The target is the WH1 domain of human Protein enabled homolog: MSEQSICQARAAVMVYDDANKKWVPAGGSTGFSRVHIYHHTGNNTFRVVGRKIQDHQVVINCAIPKGLKYNQATQTFHQWRDARQVYGLNFGSKEDANVFASAMMHALEVL

The starting design is a 75-residue helical minibinder: SKADAAFAELEQIIKTSPPEEVVDKFKALLKRAGLTMDQLSKVQQALKEYGNRNEGNEAVIQIVGAAFLVIMDLQ

This is the structural model for those sequences.
């Protein structure tokens, strides 16, 4: 167990519903999550893990691959995709968004 | 410019269409406009600024995010 959190930020975690052309809450309910980027120091890998603040449900757990295109659509809404889903983070503040984006850019730089 | 005109049309689509129709209308707009990659980048920047002017409006932020996905698929 060699994972360390390199940031945490508060955001509503969203996934894109392609059939209905709209963003929906990850995990099925609205609300803010505490979202981390975890670094596995042993193999230099990173993942995004987010848990609802209210009940601690894990609503996102996705790997950060080398070369991920991280899109800062607005100052407070960032998005990316993998083979299965499109993820969005609607941050509670610009400060949380900046903290998370800085950590993501660092992870992408060192991968 | 073509980029300015395309964004003005997207803004009207956002303001006048049900949210679930915006993506398909934006795709049709971009197909008609025939923008270069540089012009698409200008539309992308305008879209970001639009979202920033509407900070705190969840519905607008989500529409902006969906519109960004359309642009990313062309790049």
């Amino acid at each position: 167990m060699s994972e360390q959190s390199i940031c945490q930020a508060r955001a509503a975690v969203m996934v894109y519903d392609d059939a209905n052309k709209k963003w929906v809450p990850a995990g099925g309910s609205t609300g803010f999550s505490r979202v981390h980027i975890y670094h596995h120091t042993g193999n230099n890998t990173f993942r995004v893990v987010g848990r609802k603040i209210q009940d601690h449900q894990v609503v996102i757990n996705c790997a950060i691959p080398k070369g991920l295109k991280y899109n800062q659509a607005t100052q407070t809404f960032h998005q990316w995709r993998d083979a299965r889903q499109v993820y969005g983070l609607n941050f509670g503040s610009k400060e949380d968004a900046n903290v998370f984006a800085s950590a993501m850019m660092h992870a992408l730089e060192v991968l | 410019s073509k980029a300015d005109a395309a964004f003005a049309e997207l803004e009207q689509i956002i303001k006048t269409s049900p949210p679930e129709e915006v993506v398909d209308k934006f795709k049709a707009l971009l197909k008609r406009a025939g923008l270069t990659m540089d012009q698409l980048s200008k539309v992308q920047q305008a879209l970001k600024e639009y979202g920033n002017r509407n900070e705190g409006n969840e519905a607008v932020i989500q529409i902006v995010g969906a519109a960004f996905l359309v642009i990313m698929d062309l790049q």

The target's site includes the strand residues Met14, Tyr16, Lys21, Lys22, Trp23, Phe77, Gln79, Arg81 and Val86, along with loop residues from Lys69 to Thr76. All structures and outcomes here are computed rather than measured, with each effect judged by comparing the scores of predicted interfaces. Each variant is made from the best design so far and compared with it.

## Variant 1

What does V23E/I61Y/L69V do to the starting design?

It leaves the score about level and is not kept. Binder Glu23 gains a salt bridge to target Lys21, though it sits near the target's like-charged Asp18. Binder Tyr61 reaches target Met14 and Trp23, while the shorter Val69 loses target Gln79 and Val86. Gains and losses may cancel.

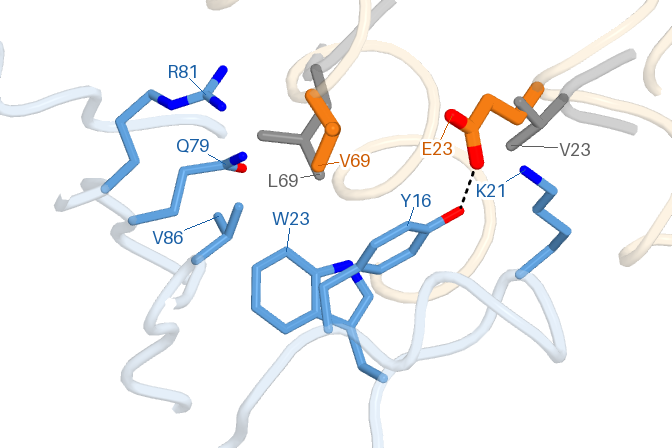
L69V and V23E are shown with target Tyr16, Lys21, Gln79 and Val86, with old side chains gray, new ones orange and target residues blue. Throughout, dashed lines are the polar contacts of just the one model drawn; the text follows the consensus of the predictions, so the two can differ.

## Variant 2

How does E20D/V64W/G65S compare?

It is far inferior by the score and is dropped. Previously, binder Val64 grazed target Ala73 and Thr74, and the backbone of binder Gly65 hydrogen-bonded to target Gln79. The variant cannot be placed reliably. Added bulk on helix 4 may be responsible, but no change is isolated.

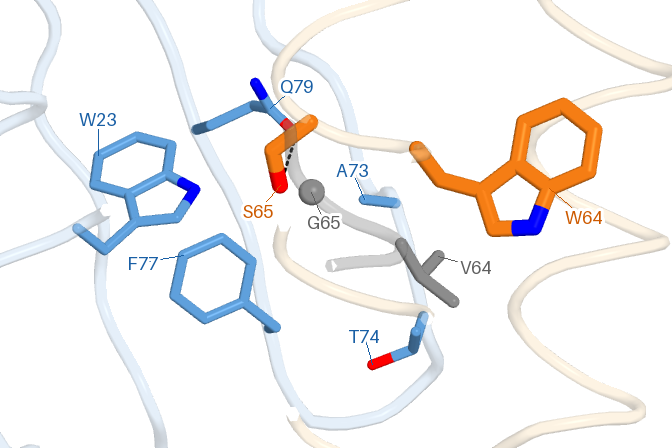
G65S and V64W appear with target Trp23, Ala73, Thr74, Phe77 and Gln79.

## Variant 3

What follows from E21D/V23S/E55P?

The result is a computed tie, so the start stays. Binder Pro55 gives up the salt bridge to target Lys94, Ser23 only brushes target Lys21, and binder position 21 has no lasting contact either way. The salt bridge appears dispensable.

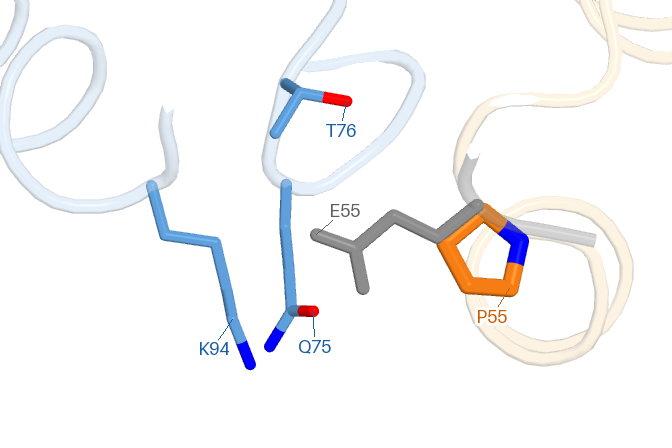
E55P is shown with target Gln75, Thr76 and Lys94.

## Variant 4

What is the effect of Q62K alone?

It is slightly superior by the score and is carried forward. On helix 4, binder Lys62 retains glutamine's packing and backbone hydrogen bond with target Trp23, and also reaches target Met14. Lysine's long hydrocarbon stem may suit this nonpolar patch a little better.

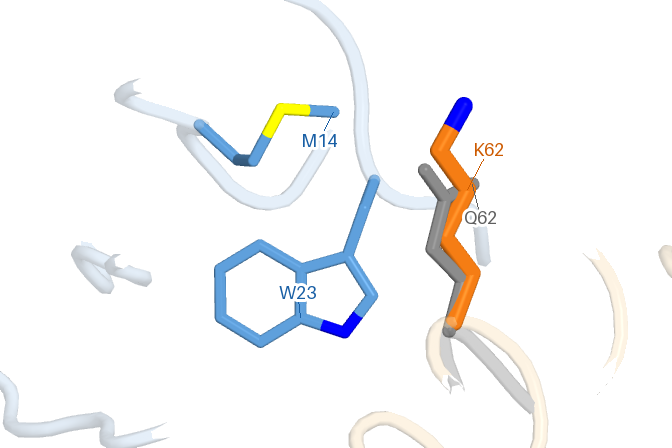
Q62K is drawn beside target Met14 and Trp23.

## Variant 5

With binder Lys62 in place, how does N52D/E55A/E58I fare?

The combination is computed to be unfavorable and is set aside. Binder Asp52 adds a hydrogen bond to target Gln75, Ala55 loses the salt bridge to target Lys94, and Ile58, like the glutamate before it, only skims target Asn90. Binder Lys62 also loses its backbone hydrogen bond to target Trp23. These contacts do not single out a cause.

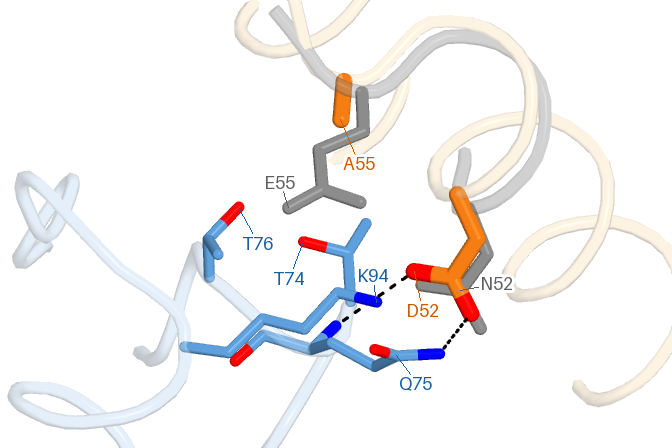
N52D and E55A appear with target Thr74, Gln75, Thr76 and Lys94.

## Variant 6

Where does K48Y/L69Y rank?

By the score it is far inferior, and it goes no further. Binder Lys48 had been peripheral, whereas Leu69 nestled among target Tyr16, Trp23, Gln79 and Val86. No dependable arrangement is predicted for the variant. Tyrosine may be too large for the leucine's pocket, although K48Y could contribute.

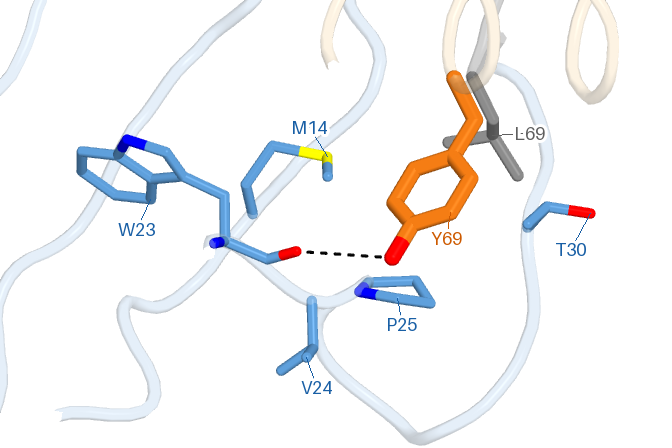
L69Y is shown with the old binder laid onto the new pose, alongside target Met14, Trp23, Val24, Pro25 and Thr30.

## Variant 7

What happens with N52D/G65A?

This pair is computed to be unfavorable and is not kept. Binder Asp52 preserves the contacts with target Gln75. Binder Ala65 presses against target Trp23 and Phe77, but glycine's backbone hydrogen bond to target Gln79 disappears. Even a methyl group may hold helix 4 away from the surface.

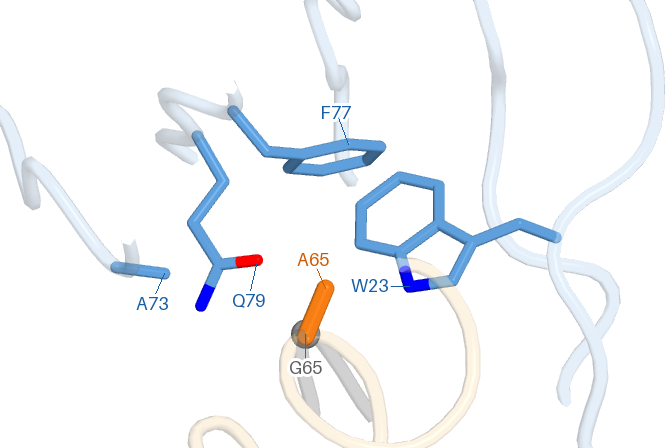
G65A is drawn with target Trp23, Ala73, Phe77 and Gln79.

## Variant 8

What does G65M do by itself?

It is computed to be strongly unfavorable, so glycine stays. Where binder Gly65 lay close enough to hydrogen-bond to target Gln79, methionine leaves the binder without a reliable placement. This isolated change suggests there is little room for a side chain, consistent with the serine and alanine variants.

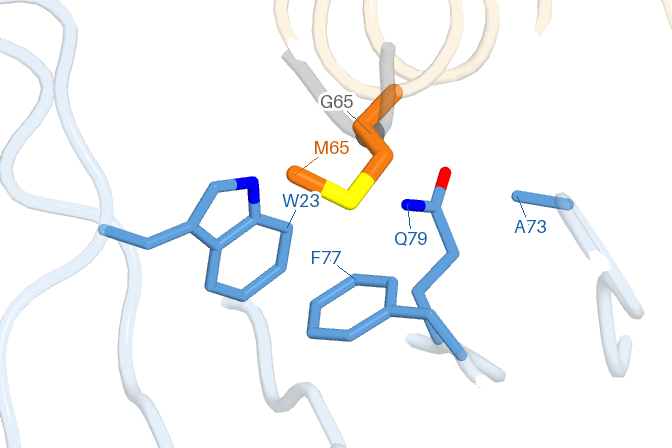
G65M appears with target Trp23, Ala73, Phe77 and Gln79.

## Variant 9

How does the design respond to E55A/E58L/F68A?

It becomes far superior by the score, and all three changes are carried forward. Binder Ala68 keeps contact with target Ala73 but lets go of Asn71. Binder Ala55 loses the bridge to target Lys94, Leu58 hardly meets target Asn90, and binder Lys48 now rests against target Ala73 and Thr74.

Removing the phenyl ring may let the binder settle against this target loop. The similar changes at binder positions 55 and 58 in variant 5 brought no gain, which hints at F68A without isolating it.

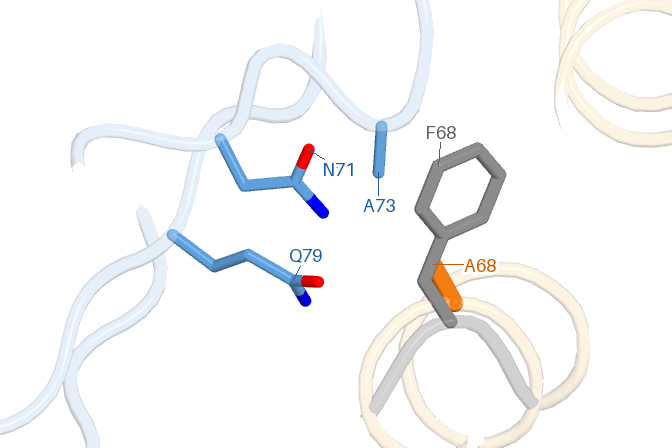
F68A is shown with target Asn71, Ala73 and Gln79.

## Variant 10

What comes of P19E/Q39E?

The pair is computed to be slightly favorable, giving a new best design so far. Binder Pro19 on helix 2 only grazed target Lys21, whereas Glu19 lies against target Lys22 and hydrogen-bonds to the backbone of Trp23. Binder Lys62 regains its backbone bond to that tryptophan. Binder position 39 makes no lasting contact before or after. An acid plausibly suits this lysine-bearing edge, though the credit belongs to the pair.

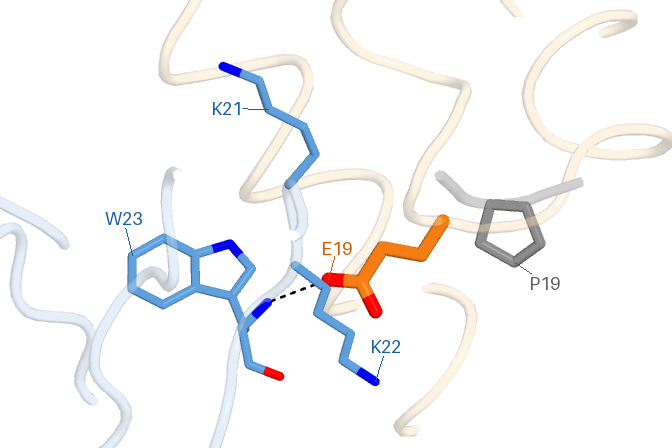
P19E is drawn beside target Lys21, Lys22 and Trp23.

## Variant 11

What does N52D do on its own?

The score is essentially unchanged, and asparagine stays. On binder helix 3, either residue lies against target Gln75 and hydrogen-bonds to its backbone. N52D therefore seems unlikely to explain variants 5 and 7, although their backgrounds differ.

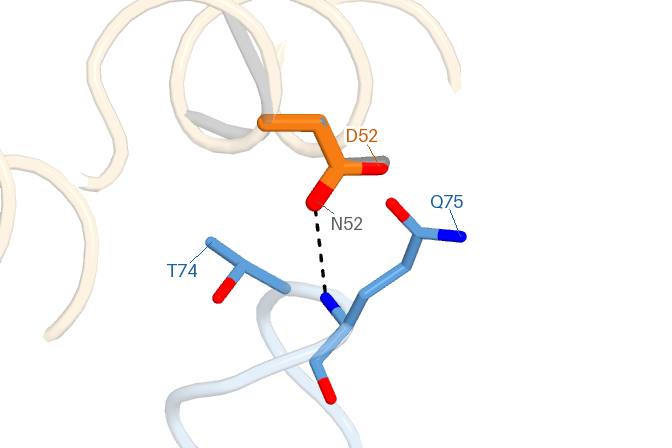
N52D appears with target Thr74 and Gln75.

## Variant 12

How does D4E/K62G/I63K turn out?

It is computed to be about neutral and is not adopted. Binder positions 4 and 63 have no persistent target contact in either form. Binder Gly62 loses lysine's contact with target Met14 and its hydrogen bonds with Trp23. The contacts do not explain why this costs so little, but lysine is evidently not essential here.

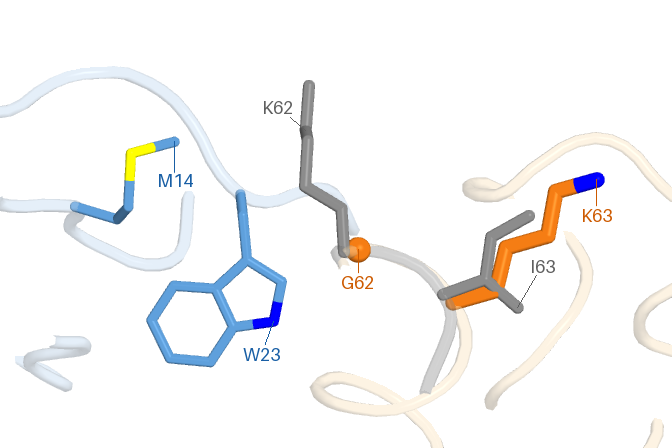
K62G and I63K are shown with target Met14 and Trp23.

## Variant 13

Where does N52D/L58I/A59N stand?

It is roughly level by the score, so the best design so far is retained. Binder Asp52 holds target Gln75 as before, Ile58 remains at the fringe of target Asn90, and binder position 59 still has no stable contact. Such similar contacts fit the tie.

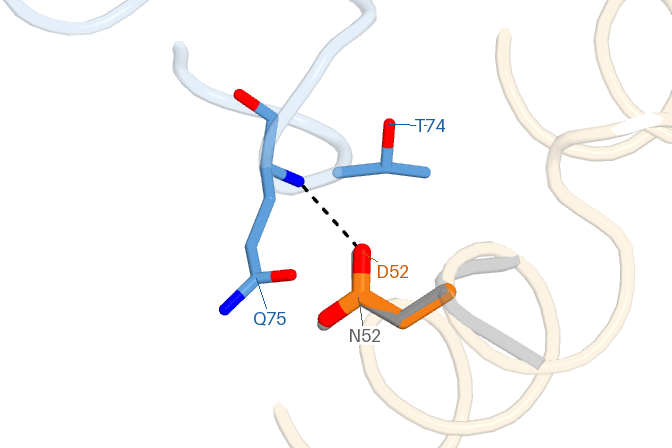
N52D is drawn with target Thr74 and Gln75.

## Variant 14

What is the result of K62D?

It is inferior by the score, and lysine stays. Binder Asp62 forms a salt bridge with target Lys22 but loses target Met14 and the bond from its own backbone to target Trp23. Binder Glu19 also bridges to target Lys22, giving up its hydrogen bond to the Trp23 backbone. Since glycine was tolerated, the cost may come from the new charge rearranging nearby contacts more than from losing lysine.

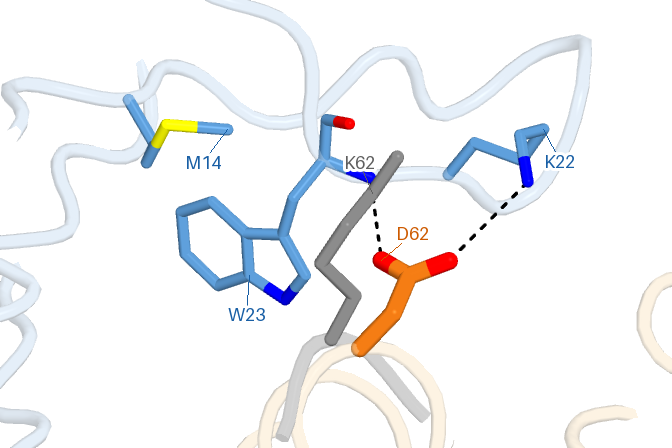
K62D appears with target Met14, Lys22 and Trp23.

## Variant 15

How does V23R compare?

It makes no appreciable difference to the score and is not kept. Binder Val23 only brushed target Tyr16, while Arg23 lies against it, hydrogen-bonds to it and forms a salt bridge with target Asp18. These polar contacts may only repay the cost of taking arginine out of water.

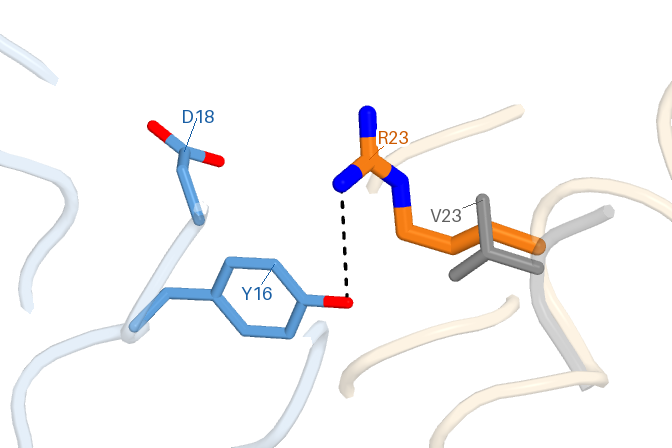
V23R is shown with target Tyr16 and Asp18.

## The best design and what the target wants

The overall best carries P19E/Q39E/E55A/E58L/Q62K/F68A, is far superior to the start by the score, and has a confidently predicted interface. Its sequence is: SKADAAFAELEQIIKTSPEEEVVDKFKALLKRAGLTMDELSKVQQALKEYGNRNAGNLAVIKIVGAAALVIMDLQ

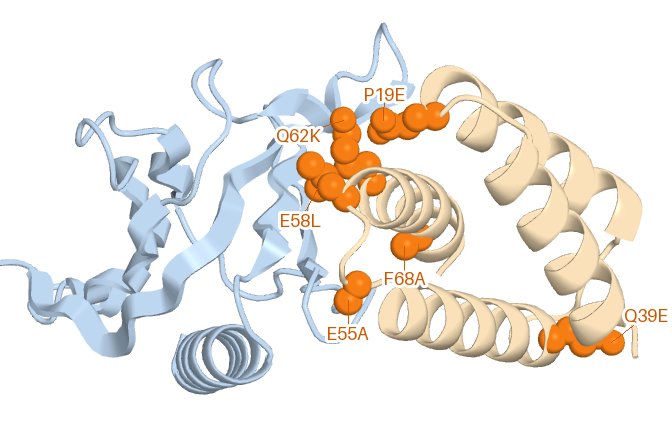
The whole final complex is shown with the target pale blue, the binder pale orange and side chains that differ from the start as orange spheres.

The predictions favor a binder whose helix 4 lies close against the target. The clearest preference is for glycine at binder position 65, with its backbone bonded to target Gln79. Around it, binder Ile61 meets target Phe77, Leu69 fills the pocket of target Tyr16, Trp23, Gln79 and Val86, and binder Met72 lies against target Lys69 and Asn71. Binder Asp73 pairs with target Arg81, though neither it nor Met72 was varied. A small residue at binder position 68 appears favored, with alanine tested only alongside Ala55 and Leu58.

At the edges, the predictions slightly favor binder Lys62 beside target Met14 and Trp23, and binder Glu19, tested with Glu39, beside target Lys22. Asparagine or aspartate serves at binder position 52. The predictions argue against any side chain at binder position 65, aspartate at 62 and, less certainly, bulky aromatics at 64 or 69. Extra salt bridges from binder position 23 bring no computed advantage.